The binder covers a patch of acylphosphatase from Brochothrix made up of one face of a helix, parts of two strands and a loop. It is an antibody Fv, with residues numbered sequentially along each chain. None of these designs has been made or tested, so structures and outcomes alike are computed predictions.

Target sequence: MDNLTTCEIQAYGTVQGVGFRYGTLFIARSLGLSGWVKNMPDYSVLIHVKGNKHDIITFIDKLKKGPTPSARVTKLETTWDIEPPIQTDFTIIY

Starting binder: VH: QVQLVQSGAEVKKPGASVKVSCKASGYNVDYDLFHWVRQAPGQGLEWMGRILFKIADTKYAPRLQDRVTMTRDTSTSTVYMELSSLRSEDTAVYYCARQEIGKSIDYWGQGTTVTVSS VL: DVVMTQSPLSLPVTLGQPASISCKSSQSLVLYDGDNPLHWFQQRPGQSPRRLIYKVSNRASGVPDRFSGSGSGTDFTLKISRVEAEDVGVYYCMQGLRGPFTFGQGTRLEIK

A model of the two together, with the target as the first chain:
């Protein structure tokens, strides 16, 4: 089965300064996903992720619920089938 | 075999709302995107939005985002599209269509005619 | 929005002869792996659309091999090598790169 895919996720809400990127990193690594997470100038967080589509959907669901107790996600926007991130693990970038 | 069966034709007055259903059968729908596409009489196809079944993740066409809502019912494998504040230009055949993530739209419902008239 | 432009909009064809439909996008559709999310749908009179070709050149299950697709970037073509009576209908290209997803205007194929 070819279940590998990619997704861009942009998170809005109380998502900067609340450990969101580190929570994202933890969840992504626990699911074996590759990619990166980045704070954006508009105070959103942008994520590019590659891996099994079922695991990416689980990842999105966990992000919606807030990856840390202090994070509050009001909206996630997803776009599938993007250019894959070059990272072979999951990292925070700037 | 994948089947998408839509609810029946509707006649509505301007300002009302319509809710069209699309029931999927023959497979596990959890990891699929369901698109809604409409076609006004004599016109081409217009994408309205889509919903990812398992987590109800939605994305709407910007021109419609203030009037369209897409939902689903996990117990019946059914997706819904609701369009509010109807206008005569919303008269169209409304289609649901399935896309497996990472692939293309492959199966279409039979269409639901919605007529908006005074 | 990505604008998809089809030509011709009306295509009368003699039975048994080839047909060719052009689809051009206002932006490049090339993905990282060389695939383009450019798809073709057929809508026979009175019916729902059905998938014909996906990702430029891949024929959907149950689609005869007289249908083929080609192109890349901004220029795409659907070809029918020998038109049959059952091919009457409207053909749409669609881009699925980023929303809003958009369709071409449609090409109406008729037997003359």
């Amino acid at each position: 089965m070819d279940n590998l895919t990619t997704c861009e996720i942009q998170a809005y809400g109380t998502v900067q300064g609340v450990g969101f990127r580190y929570g994202t990193l933890f969840i992504a690594r626990s699911l074996g996903l590759s990619g990166w997470v980045k704070n954006m100038p508009d105070y959103s967080v942008l994520i590019h992720v590659k891996g099994n589509k079922h695991d990416i959907i689980t990842f999105i669901d966990k992000l919606k619920k807030g990856p840390t107790p202090s994070a509050r996600v009001t909206k996630l926007e997803t776009t599938w089938d993007i250019e894959p991130p070059i990272q072979t693990d999951f990292t925070i970038i700037y | 075999q994948v089947q998408l069966v839509q609810s029946g034709a509707e006649v509505k007055k301007p300002g009302a709302s319509v809710k069209v259903s699309c029931k999927a059968s023959g497979y596990n729908v959890d990891y699929d995107l369901f698109h809604w596409v409409r076609q006004a009489p004599g016109q081409g196809l217009e994408w309205m939005g889509r919903i990812l079944f398992k987590i109800a993740d939605t994305k709407y066409a910007p021109r419609l985002q203030d009037r369209v809502t897409m939902t689903r019912d996990t117990s019946t494998s059914t997706v819904y599209m609701e369009l509010s504040s109807l206008r005569s230009e919303d008269t169209a055949v409304y289609y649901c269509a399935r896309q497996e993530i990472g692939k293309s739209i492959d199966y279409w419902g039979q269409g639901t005619t919605v007529t908006v008239s005074s | 929005d990505v604008v998809m432009t089809q030509s011709p909009l009306s295509l009368p064809v003699t039975l048994g002869q080839p047909a060719s439909i052009s689809c051009k996008s206002s932006q490049s559709l090339v993905l990282y792996d060389g695939d383009n999310p450019l798809h073709w749908f057929q809508q026979r009179p009175g019916q729902s659309p059905r998938r014909l070709i996906y990702k430029v050149s891949n024929r959907a299950s149950g689609v005869p091999d007289r249908f083929s697709g080609s192109g890349s970037g901004t220029d795409f073509t659907l070809k029918i090598s020998r038109v049959e009576a059952e091919d009457v209908g409207v053909y749409y290209c669609m881009q699925g790169l980023r929303g809003p997803f958009t369709f071409g205007q449609g090409t109406r194929l008729e037997i003359k």

The target's helix presents K53, H54, I57, I60, D61 and K64. Its strands contribute T5, T6 and L76 through W80, and its loop runs from D81 to P84. Below, binder residues are marked heavy-chain or light-chain, and unmarked residues belong to the target. Each variant is compared with its parent, the best design so far.

## Variant 1

Is heavy-chain L to I at position 52, with light-chain Y to N at position 32, a gain, a loss or neutral for binding?

A predicted loss. One substitution shifts a hydrophobic branch, and the other trades a ring for a small amide. Neither design has a reliable placement on the target, so contacts cannot explain the difference. The starting design remains the parent.

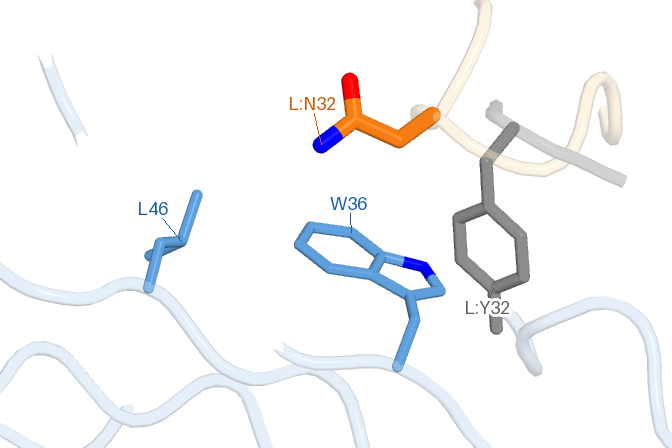
Light-chain Y to N at position 32, with the parent overlaid on the variant's pose, shows the old side chain gray, the new one orange, and target W36 and L46 blue. These views use one predicted model apiece and draw its polar contacts as dashes; the text goes by what most predictions agree on, which may be fewer bonds.

## Variant 2

Is heavy-chain D to E at position 57, with light-chain L to R at position 31, predicted to strengthen or weaken binding?

It is predicted to strengthen it greatly, and the binder now takes a well-defined position. Heavy-chain E57 lies against E77 and T78 and hydrogen-bonds to T78, including its backbone. Light-chain R31 forms a salt bridge with D81, which leucine cannot do. Glutamate's extra reach and arginine's charge may both help, but their effects are not separated. Both are carried forward.

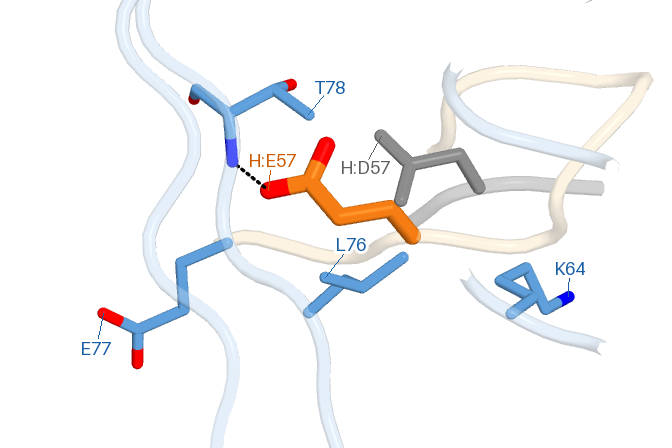
Heavy-chain D to E at position 57 appears with target K64, L76, E77 and T78.

## Variant 3

In what direction, if any, would heavy-chain L to K at position 52 and K to N at position 59 move binding?

Sharply downward, by prediction. In the parent, heavy-chain L52 nestles against I57 and W80, while heavy-chain K59 hydrogen-bonds to T79 and the T78 backbone. The variant has no dependable placement and is set aside. A charge in a hydrophobic patch could be responsible, as could an amide too short to reach the strand.

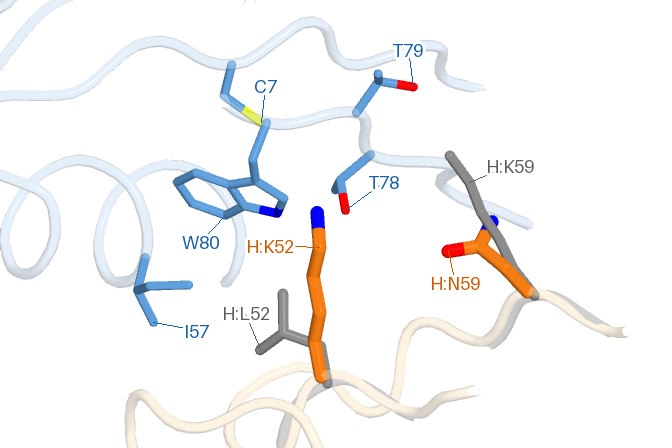
Heavy-chain L to K at position 52 and K to N at position 59 are overlaid on the parent's pose beside target I57, T78, T79 and W80.

## Variant 4

Do heavy-chain R to H at position 50 and G to N at position 102 make the association less stable?

Yes, the modelled association is far less stable, so the parent stays. Heavy-chain R50 hydrogen-bonds to the T78 backbone, whereas the shorter histidine makes no lasting contact. Heavy-chain G102 only grazes D81, and its replacement touches and hydrogen-bonds to T5. That gain apparently cannot offset the losses, which include packing of heavy-chain E57 against E77 and heavy-chain I101 against K53.

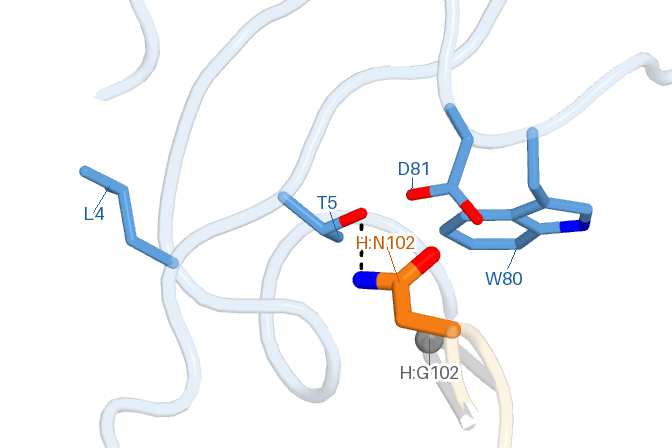
Heavy-chain G to N at position 102 appears with target L4, T5, W80 and D81.

## Variant 5

Should heavy-chain E to M at position 100 go into an affinity-maturation round?

No; it is predicted to undermine binding severely. Heavy-chain E100, in CDR-H3, forms a salt bridge with K53 on the helix. Uncharged methionine cannot, and the binder's placement becomes uncertain. This suggests that an acid suits the spot much better than a hydrophobic side chain.

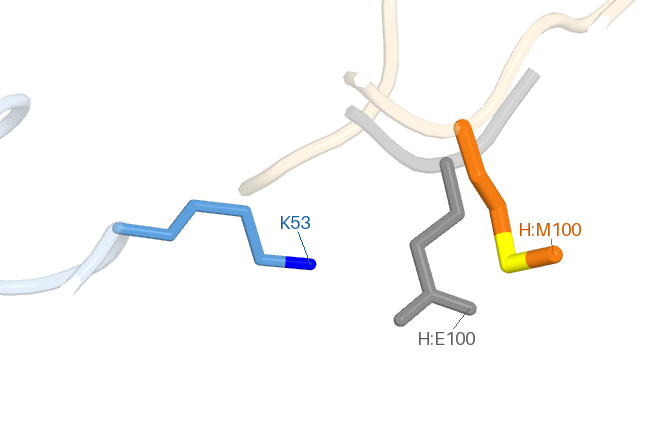
Heavy-chain E to M at position 100 appears with target K53.

## Variant 6

Does heavy-chain E to S at position 57, with light-chain R to Y at position 31, sacrifice binding strength?

Yes, much predicted strength is sacrificed, and no clear pose remains. Serine is probably too short to reproduce the glutamate's contacts with E77 and T78, and tyrosine lacks the charge for a salt bridge with D81. Either change could account for the drop, and neither is kept.

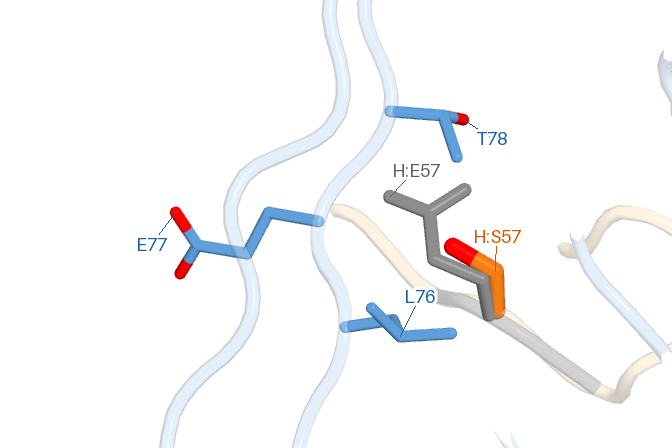
Heavy-chain E to S at position 57 is overlaid on the parent's pose beside target L76, E77 and T78.

## Variant 7

Does heavy-chain Y to R at position 31 count as a gain, a loss or neutral?

A large predicted loss. The parent's tyrosine, in CDR-H1, rests on H54 and I57, while the arginine variant cannot be placed reliably. Losing the ring and bringing a positive charge near K53 is a plausible cause.

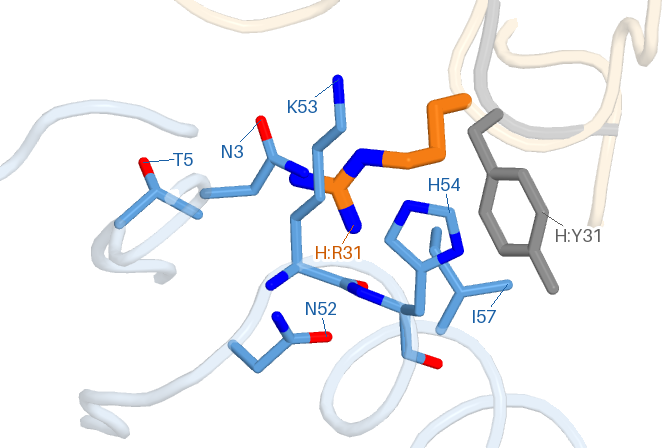
Heavy-chain Y to R at position 31 is overlaid on the parent's pose beside target K53, H54 and I57.

## Variant 8

Are heavy-chain Y to Q at position 31 and K to R at position 54 expected to strengthen or weaken binding?

Neither; predicted binding stays about the same, and the parent is retained. Glutamine keeps the tyrosine's contacts with H54 and I57 and adds K53. Where lysine touches only I57, arginine also meets H54 and T58, hydrogen-bonding to T58 and the H54 backbone.

Heavy-chain I55 gains contact with I57 too. However, heavy-chain L52 leaves W80, heavy-chain I101 leaves I57, and heavy-chain E100 loses its salt bridge. The gains and losses seem to cancel.

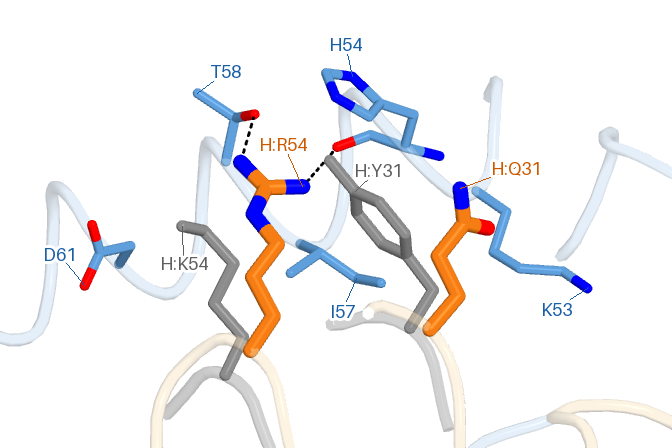
Heavy-chain Y to Q at position 31 and K to R at position 54 appear with target K53, H54, I57, T58 and D61.

## Variant 9

Which way, if at all, would heavy-chain L to N at position 52 and light-chain Y to R at position 32 move binding?

Steeply downward in the prediction, leaving no trustworthy pose. The parent's leucine contacts I57 and W80, and its tyrosine lies along the loop from D81 to P84. Asparagine probably matches the hydrophobic patch poorly, and arginine may not replace the ring's broad contact despite the loop's acidity. Their shares of the loss are unknown.

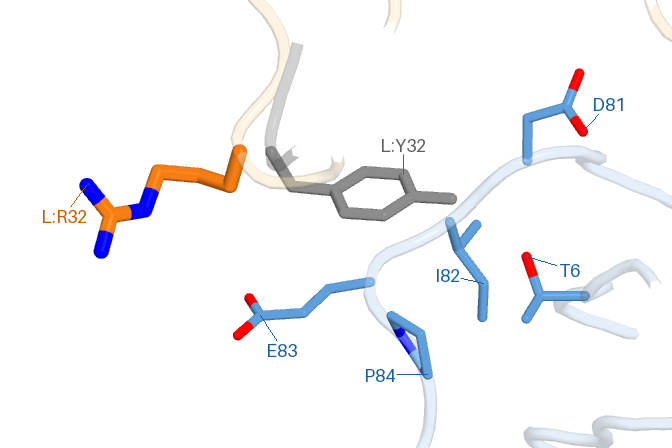
Light-chain Y to R at position 32 is overlaid on the parent's pose beside target T6 and D81 through P84.

## Variant 10

Does heavy-chain I to Q at position 101 destabilize the complex?

Yes, the computed complex is much less stable, and its geometry is uncertain. Heavy-chain I101 fits against K53, I57 and W80, and its backbone hydrogen-bonds to K53. Glutamine offers the same backbone, so the likely problem is a polar amide replacing a branched hydrocarbon on a largely nonpolar surface.

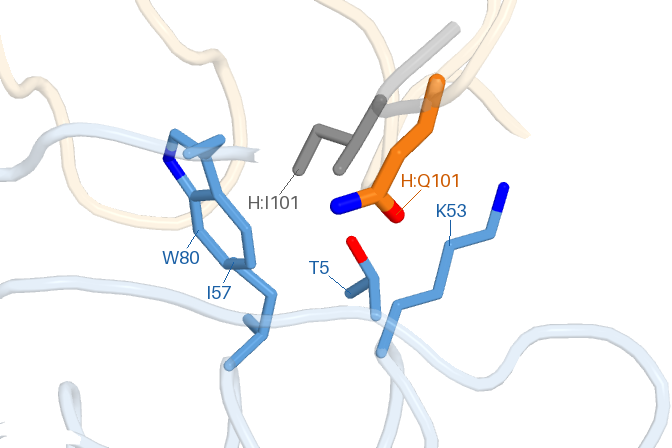
Heavy-chain I to Q at position 101 is overlaid on the parent's pose beside target T5, K53, I57 and W80.

## Variant 11

Do heavy-chain Y to T at position 31 and light-chain R to H at position 31 belong in an affinity-maturation round?

No; together they are predicted to weaken binding badly, and the variant finds no settled position. Threonine offers less surface than the tyrosine that covers H54 and I57. Histidine, shorter than arginine and mostly neutral, is unlikely to preserve the salt bridge with D81. Either may contribute.

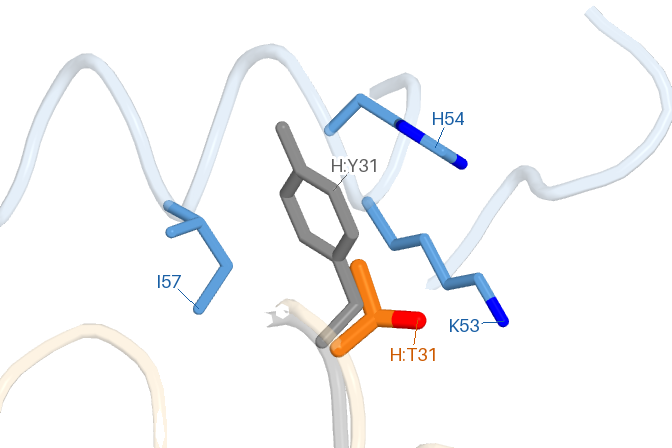
Heavy-chain Y to T at position 31 is overlaid on the parent's pose beside target K53, H54 and I57.

## Variant 12

Do heavy-chain A to D at position 56 and S to P at position 104 cost binding strength?

No, predicted strength improves, and both substitutions pass into the new parent. Neither original residue contacts the target consistently. The aspartate just brushes K64, and the proline makes no lasting contact. Charge attraction or a stiffer CDR-H3 might help, but the contacts explain little.

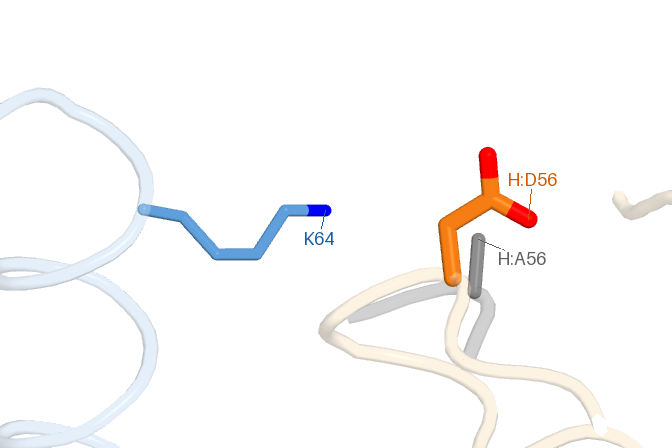
Heavy-chain A to D at position 56 appears with target K64.

## Variant 13

Is light-chain G to E at position 99 a gain, a loss or neutral?

A large predicted gain, and it is carried forward. Neither glycine nor glutamate at this CDR-L3 position stays in touch with the target, so direct contacts do not explain the result. An effect on the antibody's own loop shape is one possibility.

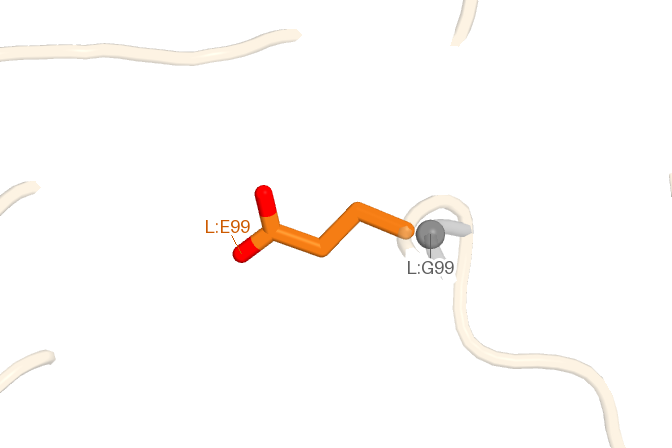
Light-chain G to E at position 99 appears with no target residue close enough to draw.

## Variant 14

Would heavy-chain E to D at position 57, with light-chain L to I at position 97, strengthen or weaken binding?

The pair is predicted to weaken it and is dropped. Aspartate still touches and hydrogen-bonds to T78 but loses E77 and the bond to the T78 backbone, probably because it is one carbon shorter. Light-chain position 97 has no persistent contact either way.

Heavy-chain I101 also gives up K53 and I57 for T5, while heavy-chain I55 picks up I57, so the cause may extend beyond the strand.

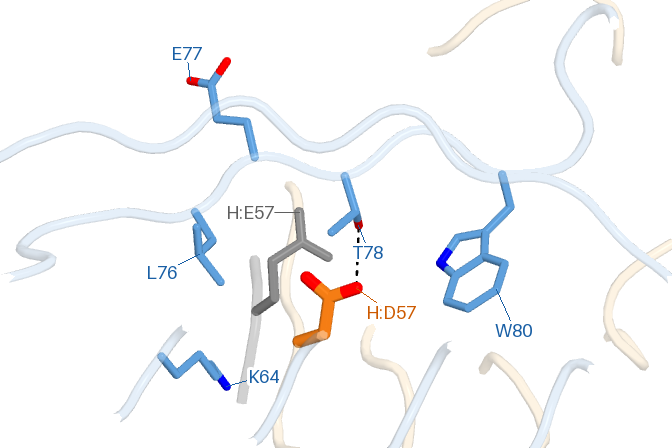
Heavy-chain E to D at position 57 appears with target K64, L76, E77, T78 and W80.

## Variant 15

In what direction, if any, does heavy-chain G to R at position 102 shift binding?

Downward, by prediction, so glycine stays. Where glycine scarcely reaches D81, arginine forms a salt bridge with it and leans on both D81 and T5. Light-chain R31 also gains packing against D81. However, K53 loses its salt bridge with heavy-chain E100 and its hydrogen bond with the heavy-chain I101 backbone. The new contacts appear to cost a more useful hold on the helix.

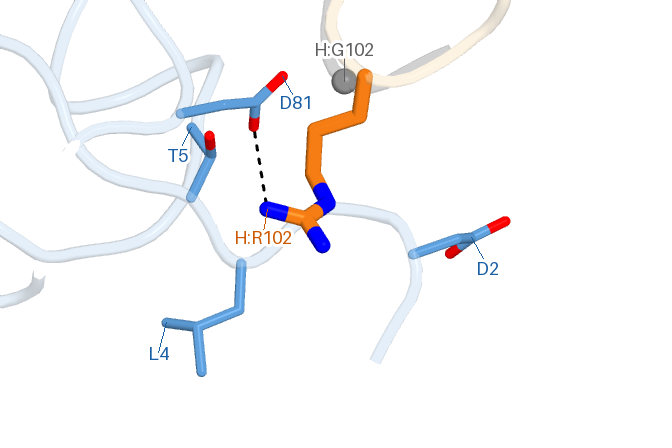
Heavy-chain G to R at position 102 appears with target D2, L4, T5 and D81.

## Variant 16

Do heavy-chain I to L at position 55 and light-chain Y to D at position 32 make the association less stable?

Yes, modelled stability falls, and the parent stands. Leucine keeps the isoleucine's backbone hydrogen bond to K64 and its contact with I60, but exchanges D61 for I57. The tyrosine spans D81 to P84, whereas aspartate meets only E83, hydrogen-bonding through its own backbone while bringing two negative charges together.

Repulsion and reduced coverage may explain the decline, despite new hydrogen bonds from light-chain R31 to the D81 and I82 backbones.

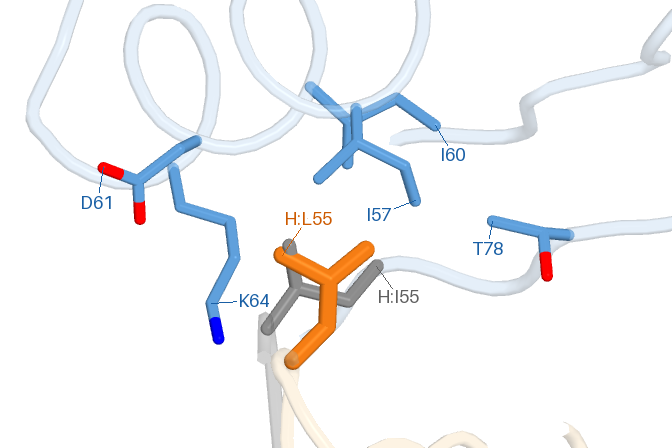
Heavy-chain I to L at position 55 appears with target I57, I60, D61, K64 and T78.

## Variant 17

Should heavy-chain Y to D at position 31 and E to D at position 57 enter an affinity-maturation round?

No; they are expected to undermine binding. Heavy-chain D31 keeps I57, adds K53 and replaces packing against H54 with a hydrogen bond. Heavy-chain D57 holds T78 but again misses its backbone and E77. K53 also loses its bonds to heavy-chain E100 and the heavy-chain I101 backbone, so losses at both strand and helix may contribute.

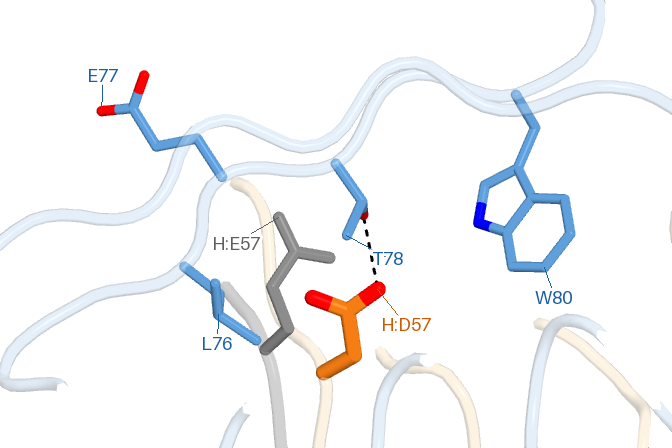
Heavy-chain E to D at position 57 appears with target L76, E77, T78 and W80.

## Variant 18

Do heavy-chain L to W at position 52 and I to W at position 55 sacrifice binding strength?

Yes, predicted strength falls sharply, with no convincing pose. In the parent, the leucine fits against I57 and W80, and the isoleucine against I60 and D61. Two tryptophans are probably too bulky for this space between CDR-H2 and the target, though neither is tried alone.

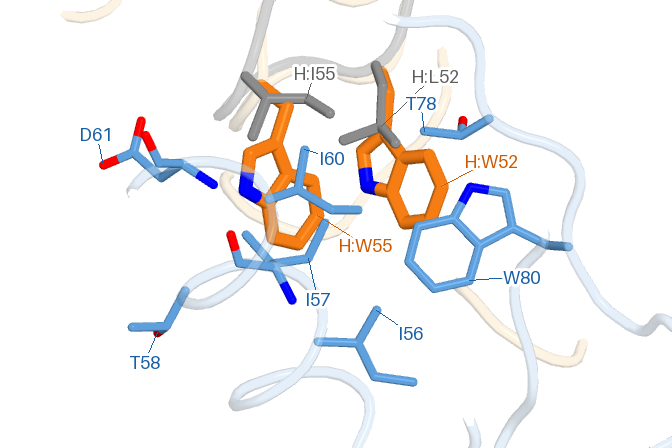
Heavy-chain L to W at position 52 and I to W at position 55 are overlaid on the parent's pose beside target I57, I60, D61 and W80.

## The final design

Which design ranks highest?

Variant 13, which has a confidently modelled interface and is predicted to bind far better than the start. It carries heavy-chain A to D at position 56, D to E at position 57 and S to P at position 104, plus light-chain L to R at position 31 and G to E at position 99.

Final binder: VH: QVQLVQSGAEVKKPGASVKVSCKASGYNVDYDLFHWVRQAPGQGLEWMGRILFKIDETKYAPRLQDRVTMTRDTSTSTVYMELSSLRSEDTAVYYCARQEIGKPIDYWGQGTTVTVSS VL: DVVMTQSPLSLPVTLGQPASISCKSSQSLVRYDGDNPLHWFQQRPGQSPRRLIYKVSNRASGVPDRFSGSGSGTDFTLKISRVEAEDVGVYYCMQGLREPFTFGQGTRLEIK

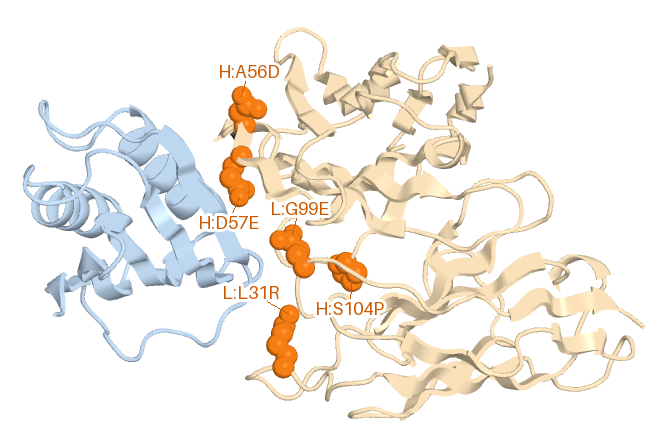
The whole final complex shows the target pale blue, the binder pale orange, and side chains that differ from the start as orange spheres.

What does this target want from a binder?

The predictions favor medium-sized hydrophobic residues against the helix and W80: heavy-chain L52, I55 and I101. Beside them, heavy-chain Y31 and K54 cover target I57, and an acid at heavy-chain position 100 pairs with target K53. On the strand, they favor long hydrogen-bonding side chains, with heavy-chain R50, E57 and K59 all reaching the target's T78 backbone. The loop suits the aromatic ring of light-chain Y32.

Light-chain R31 is favored near D81, although its salt bridge is not a steady feature of the final model. Light-chain E99 and the pair of heavy-chain D56 and P104 are favored with little or no direct contact.

The predictions argue against polar or very bulky replacements in the hydrophobic patch, shorter side chains facing T78, an acid beside E83, and new contacts that come at the expense of the bonds to K53.